Designing a minibinder against a Vitreoscilla acetyltransferase

Let's begin with a tyrosine. It sits on a loop of our target, an acetyltransferase from Vitreoscilla, just past a strand carrying isoleucines and an arginine. Our binder is a 63-residue miniprotein, and every structure and binding effect we discuss comes from computation, with none measured at the bench.

The target: MLMRPANGDDLPQLAALEAACNPHPWTLKQLQQSLAQDSIDVIEHDGHIVAMLVSKSLFAEAEIYLINTAVTFRRQGLAKQLIAYLQQHNQRIFLEVRASNRTAQCAYASLGFQQIAIRRAYYVCDEGREDALILEWSC

The starting binder: MEEIDVEYETDENGERVPAATWYWDPETGILTIEYHPENFEPPERPERELFARVPRYYRRYRR

Modelled complex:
Amino acid sequence: MLMRPANGDDLPQLAALEAACNPHPWTLKQLQQSLAQDSIDVIEHDGHIVAMLVSKSLFAEAEIYLINTAVTFRRQGLAKQLIAYLQQHNQRIFLEVRASNRTAQCAYASLGFQQIAIRRAYYVCDEGREDALILEWSC
Amino acid sequence: MEEIDVEYETDENGERVPAATWYWDPETGILTIEYHPENFEPPERPERELFARVPRYYRRYRR
Repeated sequence: MLMRPANGDDLPQLAALEAACNPHPWTLKQLQQSLAQDSIDVIEHDGHIVAMLVSKSLFAEAEIYLINTAVTFRRQGLAKQLIAYLQQHNQRIFLEVRASNRTAQCAYASLGFQQIAIRRAYYVCDEGREDALILEWSC
Repeated sequence: MEEIDVEYETDENGERVPAATWYWDPETGILTIEYHPENFEPPERPERELFARVPRYYRRYRR
């Protein structure tokens, strides 16, 4: 597997991966804008993008906007590899996760993230609303 | 918890209404943001302001 920055030729595969992972996917136009404004890092396997991480860094602080892993490649540590790459280049990383997503929360905790904030009743869900947790990693 | 800031937004009548209230919880060391959807419906996605405001407030109050 190969980790590398994304480029404009990757756009169809990025859009396909986003659509497969997110019930409310980013549009093609949003992904194009993100390629120009943000960092997109990918993991490639046999010419196919199987994981992606969208982030933006400023003065060694980064925010993760999006992490996707192809369904058949999940639980192989690909998201952790992408986050570890970002940790090598930054002193602080922030992200947001639904309170109900305990699997992701446990994975972030194993990478050294801890909660710094909460948005009460922020995300819409079947029972009304759920909290969004804001997590920080710092070196 | 201690109230530390109030975010205002413009409603459908053009009036500035409180949309979110920020609290610092010294017991947990966690910032809490409470929304007021009766006044203003918060967006479904995180705003890019997260990077600028939440970390800044956290660093100010985490002691």

That tyrosine is the target's Y122. The binder's third strand, residues 30 to 35, pairs with the target's backbone from I116 to R120. A binder loop then passes Y122, and a helix lies across the target's sheet near E63, F94 and I134. Each round applies its swaps, always in the binder, to the running best.

Round 1. Introduced into the binder, R48I/F51H gives a lower predicted affinity. In the helix, R48 has a salt bridge to the target's D38, while isoleucine only grazes the target's K56 and Y65. H51 trades phenylalanine's contact with the target's L58 and E61 for a hydrogen bond to E63. The binder's R59 also loses its salt bridge to E61, so the new bond probably cannot repay the lost charge pairing.

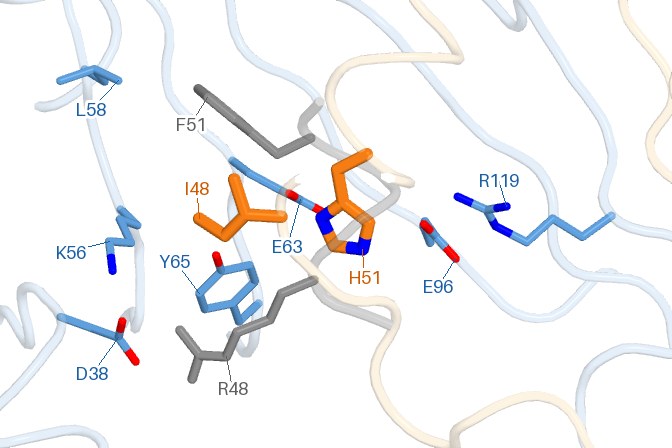
R48I/F51H near target D38, K56, L58, E63 and Y65, with old side chains gray, new ones orange and target residues blue. In every panel, a dashed line is a polar contact in that particular model; the discussion ignores those that don't recur across predictions.

Round 2. Here I33V/P46I lowers predicted binding sharply. I33 pairs its backbone with the target's I118 and R120 and leans on R119, while P46, in the loop, rests against the target's E96. The variant has no reliable placement, so we have no new contacts to read. A shorter strand side chain or a looser loop could be responsible.

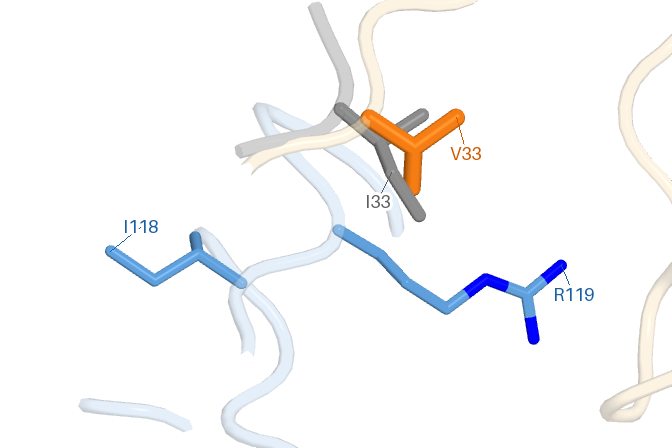
I33V beside target I118 and R119.

Round 3. All told, the L31K/L50M variant is expected to bind far more weakly. L31 belongs to the paired strand and covers the target's A117, and L50 touches the target's E63 from the helix. Again the model cannot settle on a bound arrangement. Lysine may be a poor neighbor for nonpolar A117, but we cannot separate it from the methionine.

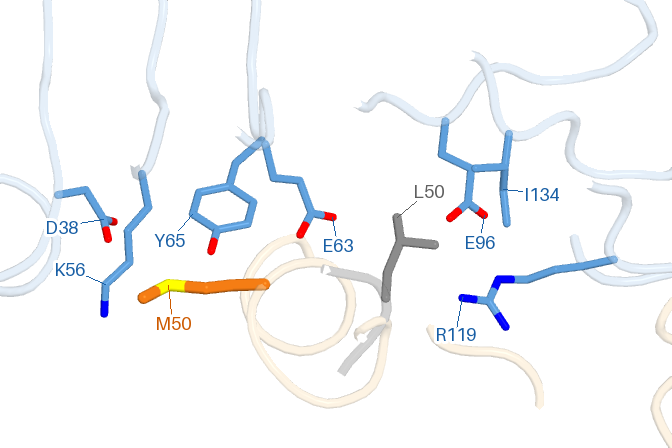
L50M, with the variant laid onto the earlier design's pose, near target E63, E96, R119 and I134.

Round 4. The binder bearing P37Y/P55R is predicted to engage the target more tightly than the running best does. P37 has no lasting contact, whereas tyrosine reaches from the loop to hydrogen-bond with the target's A121 backbone and R129. In the helix, R55 keeps proline's contact with the target's F94 and adds a salt bridge to E61, despite the like charge of nearby R92. The pose shifts, and the binder's R45 replaces R48 as partner to the target's D38. Either swap could supply the gain, and we carry both forward.

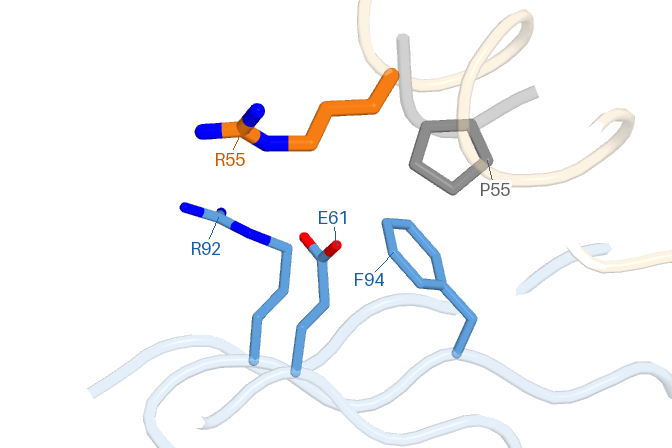
P55R among target E61, R92 and F94.

Round 5. For L31V/E44I, the prediction is a step back from the running best. V31 keeps leucine's backbone bonds to the target's I116 and I118 and its contact with A117. In the loop, I44 keeps glutamate's backbone bond to the target's Y122. The contacts do not explain this loss.

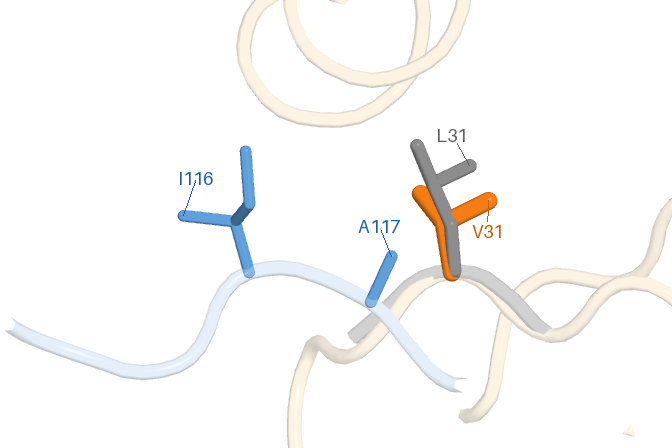
L31V beside target I116 and A117.

Round 6. Once in the binder, P43A/E44R leaves the computed affinity compromised. Both original loop residues hydrogen-bond to the target's Y122 through their backbones, and neither replacement holds a steady contact. The binder's P42 comes away from Y122 as well. Proline restricts backbone motion, so removing it may loosen the loop, though the charge reversal next door could also matter.

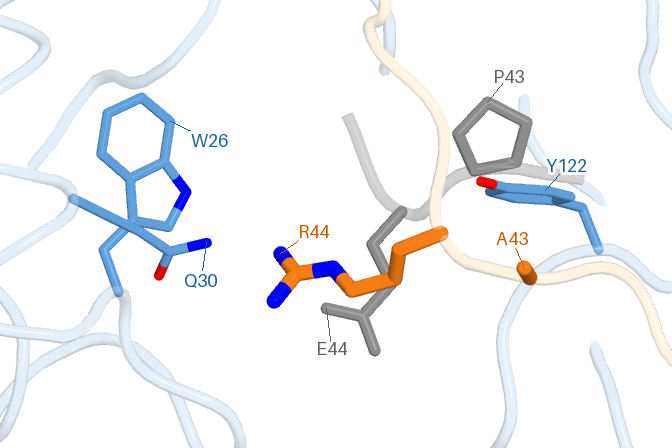
P43A/E44R with target W26, Q30 and Y122.

Round 7. Here R45H/F51R lowers modelled binding. Histidine gives up R45's salt bridge to the target's D38 and its contact with Y65, touching the target's W26 instead. F51 by now nestles among the target's E63, F94, E96 and I134, and arginine loses touch with E96 and I134. Acidic neighbors might seem to invite a positive charge, but this partly nonpolar patch may prefer phenylalanine's ring.

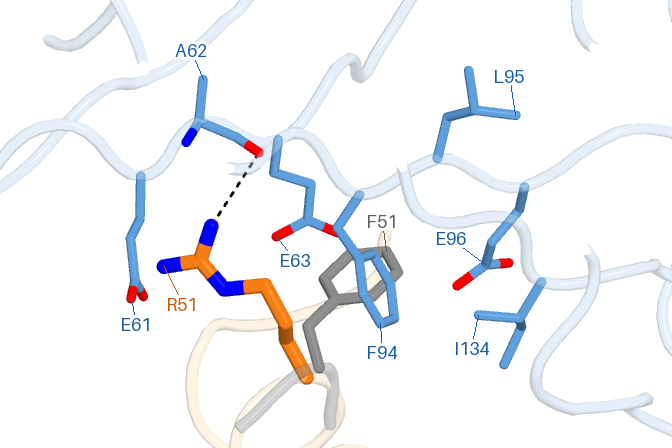
F51R among target E63, F94, E96 and I134.

Round 8. Taken together, Y35P/P42L is predicted to weaken binding greatly. Y35, at the end of the strand, lies against the target's R119 and hydrogen-bonds to it. Proline does neither and touches the target's Y122, which L42 also contacts, as P42 does. The binder's Y37 and E41 lose their polar links to the target's R129, suggesting that the disturbance spreads along the loop.

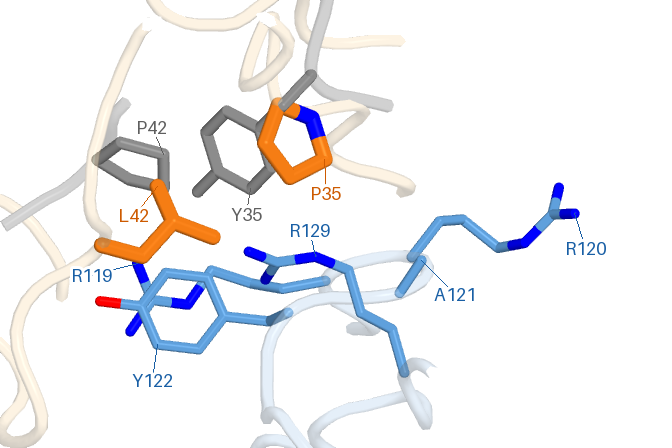
Y35P/P42L with target R119, Y122 and R129.

Round 9. The binder bearing L31M/L50W is expected to hold the target about as tightly as the running best does. Methionine preserves the strand pairing and the contact with the target's A117. W50 keeps leucine's current contact with the target's R119, reaches I134 and hydrogen-bonds to E96. Meanwhile the binder's P46 leaves E96, and its R48 leaves the target's L58. Gains and losses may cancel, and we keep the running best.

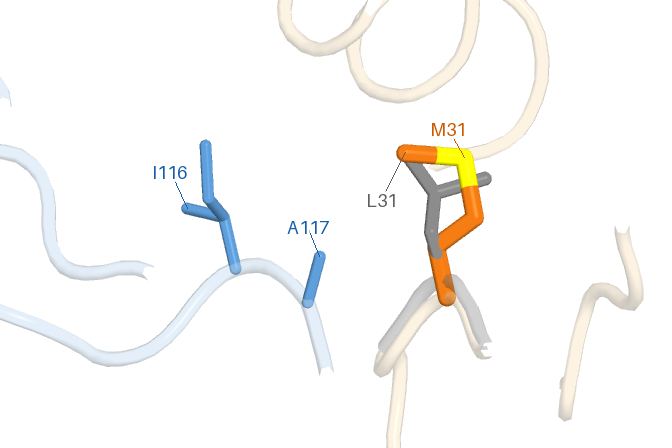
L31M beside target I116 and A117.

Round 10. For E34D/Y58R, the prediction is essentially no change from the running best. Aspartate is shorter than glutamate but still forms the salt bridge from the strand to the target's R120. In the helix, arginine lies against the target's I116 as tyrosine does, presumably using its hydrocarbon stem. Both substitutes do much the same job, and neither is retained.

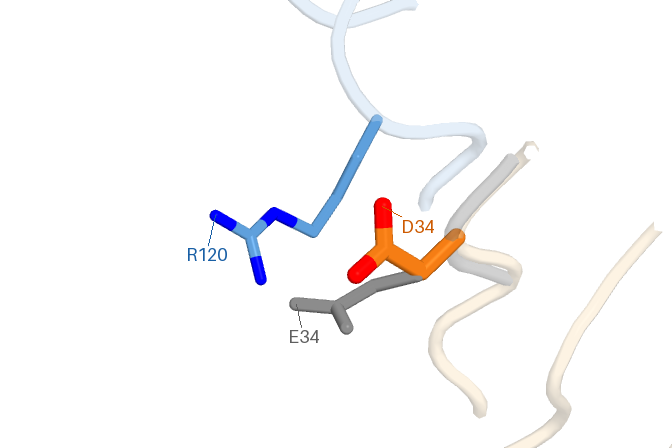
E34D beside target R120.

Round 11. Introduced into the binder, I30Y/P46N gives a predicted affinity that is roughly conserved. I30 touches the target's Q115, A117 and I118, while tyrosine sits against Q115 and I116. N46 replaces proline's simple contact with hydrogen bonds to the target's E96 and R119. New hydrogen bonds need not pay, since polar groups must shed water to form them. The running best stands.

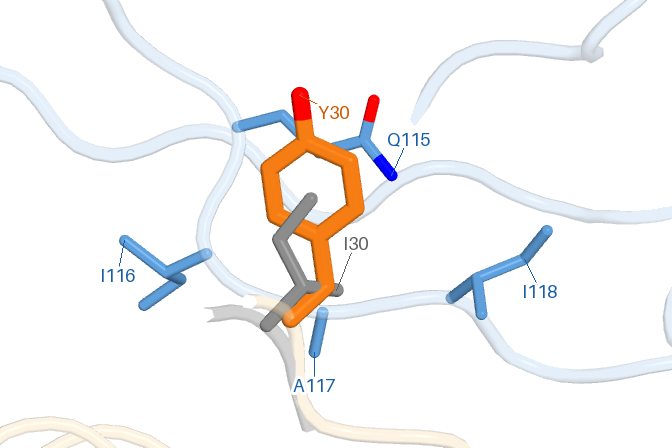
I30Y along target Q115, I116, A117 and I118.

Round 12. Here L31V/Y58W raises predicted binding. Valine, whose branched side chain suits strands, keeps leucine's backbone pairing and contact with the target's A117. Tryptophan's larger ring stays on the target's I116 and extends to Q114. The binder's T32 and V54 also gain contact with the target's I118 and A117, respectively, suggesting a snugger fit. L31V accompanies a loss in round 5, so tryptophan is a tempting explanation, but it is never tested alone. Both swaps go forward.

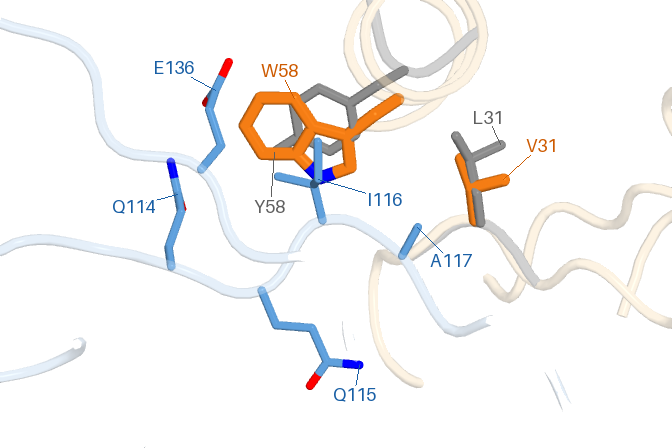
L31V/Y58W with target Q114, I116 and A117.

Round 13. All told, the V31L/R45M variant is computed to bind more weakly. Restoring leucine leaves that position's contacts unchanged. Methionine, being uncharged, loses R45's salt bridge to the target's D38, leaves Y65 and only brushes Y122. The binder's R48 picks up D38, but its E44 loses the backbone bond to Y122. The visible damage is mostly in the loop, though leucine may contribute.

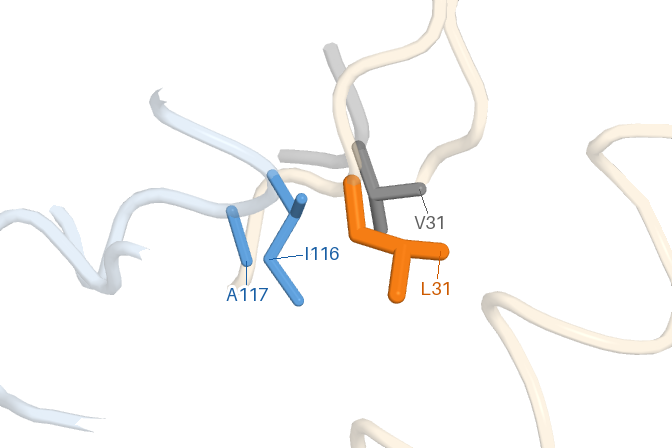
V31L beside target I116 and A117.

Round 14. The binder bearing I33Y/R55D is predicted to engage the target far less tightly than the running best does. Y33 retains isoleucine's backbone pairing and contact with the target's R119. R55 by now has a salt bridge to the target's E136, and aspartate exchanges this for one to R92. That looks reasonable, yet the binder's V31 and T32 lose contact with the target's A117 and I118. Perhaps the bulky tyrosine unseats the strand, though the charge reversal remains a suspect.

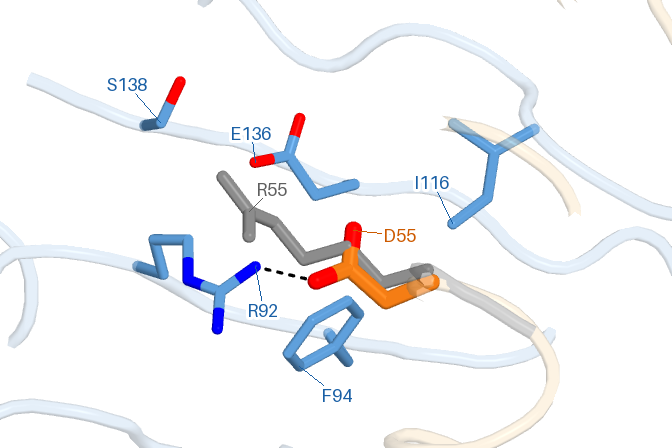
R55D near target R92, F94 and E136.

Round 15. For V31A/Y37R, the prediction is a large regression. Alanine keeps the backbone pairing but no longer reaches the target's A117. R37 retains tyrosine's hydrogen bond to the target's A121 backbone, but replaces the bond to R129 with a meeting of positive charges. Thinner packing and repulsion plausibly add up.

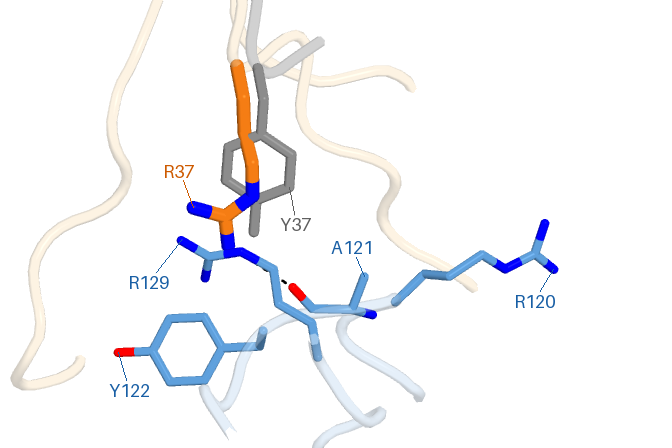
Y37R near target A121 and R129.

Round 16. Introduced into the binder, T32E/Y37P reduces the expected affinity. E32 keeps threonine's contacts with the target's I118 and R120 and adds a salt bridge to R120. Returning to proline removes Y37's hold on the target's A121 and R129, and the binder's E41 loses its salt bridge to R129 too. This fits with tyrosine contributing in round 4, without isolating its effect.

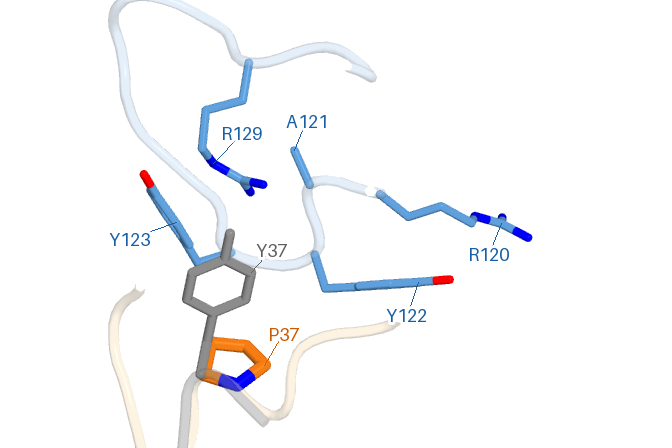
Y37P near target A121, Y122 and R129.

Round 17. Here E34Y/E44Q keeps predicted binding about steady. Tyrosine abandons E34's salt bridge to the target's R120 and finds no lasting partner. Where E44 bonds to the target's Y122 through its own backbone, Q44 hydrogen-bonds to the backbones of the target's Y122 and V124. These bonds may offset both that loss and the loss of the binder's R45 bridge to D38. Neither swap is kept.

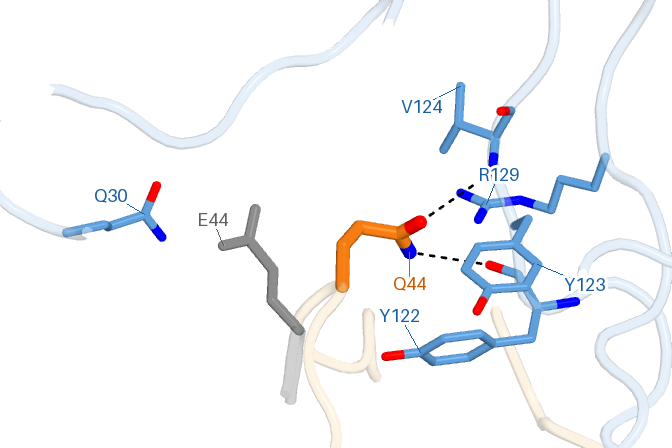
E44Q near target Y122 and V124.

Our overall best is therefore the design from round 12, carrying L31V/P37Y/P55R/Y58W. It is predicted to bind far better than the starting binder, with a confidently modelled interface.

The final binder: MEEIDVEYETDENGERVPAATWYWDPETGIVTIEYHYENFEPPERPERELFARVRRYWRRYRR

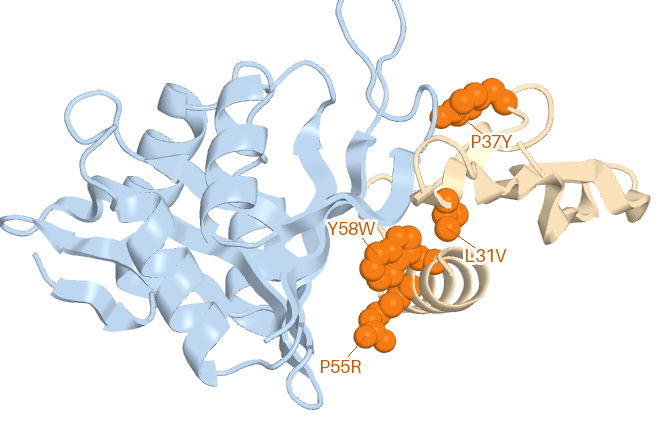
The whole final complex, with the target pale blue, the binder pale orange and side chains that differ from the start as orange spheres.

So what does this target want? Since swaps always come in pairs, our assignments are inferences. The predictions favor a binder strand paired with the target's I116, I118 and R120, with valine or a somewhat larger nonpolar side chain at 31, isoleucine at 33 and tyrosine at 35. In the loop, they favor tyrosine at 37 facing the target's A121 and R129, prolines at 42 and 43 beside Y122, and arginine at 45 toward D38. In the helix, they favor phenylalanine at 51 against the target's F94 and I134, arginine at 48 and 55 near its acidic residues, and tryptophan at 58 over Q114 and I116. Binder positions 30, 34, 46 and 50 appear to allow some variation.

The predictions argue against lysine or alanine at 31, resizing 33, proline at 35, polar replacements at 51 and a positive charge facing the target's R129. They also discourage loosening the loop's hold on the tyrosine where we began, the target's Y122.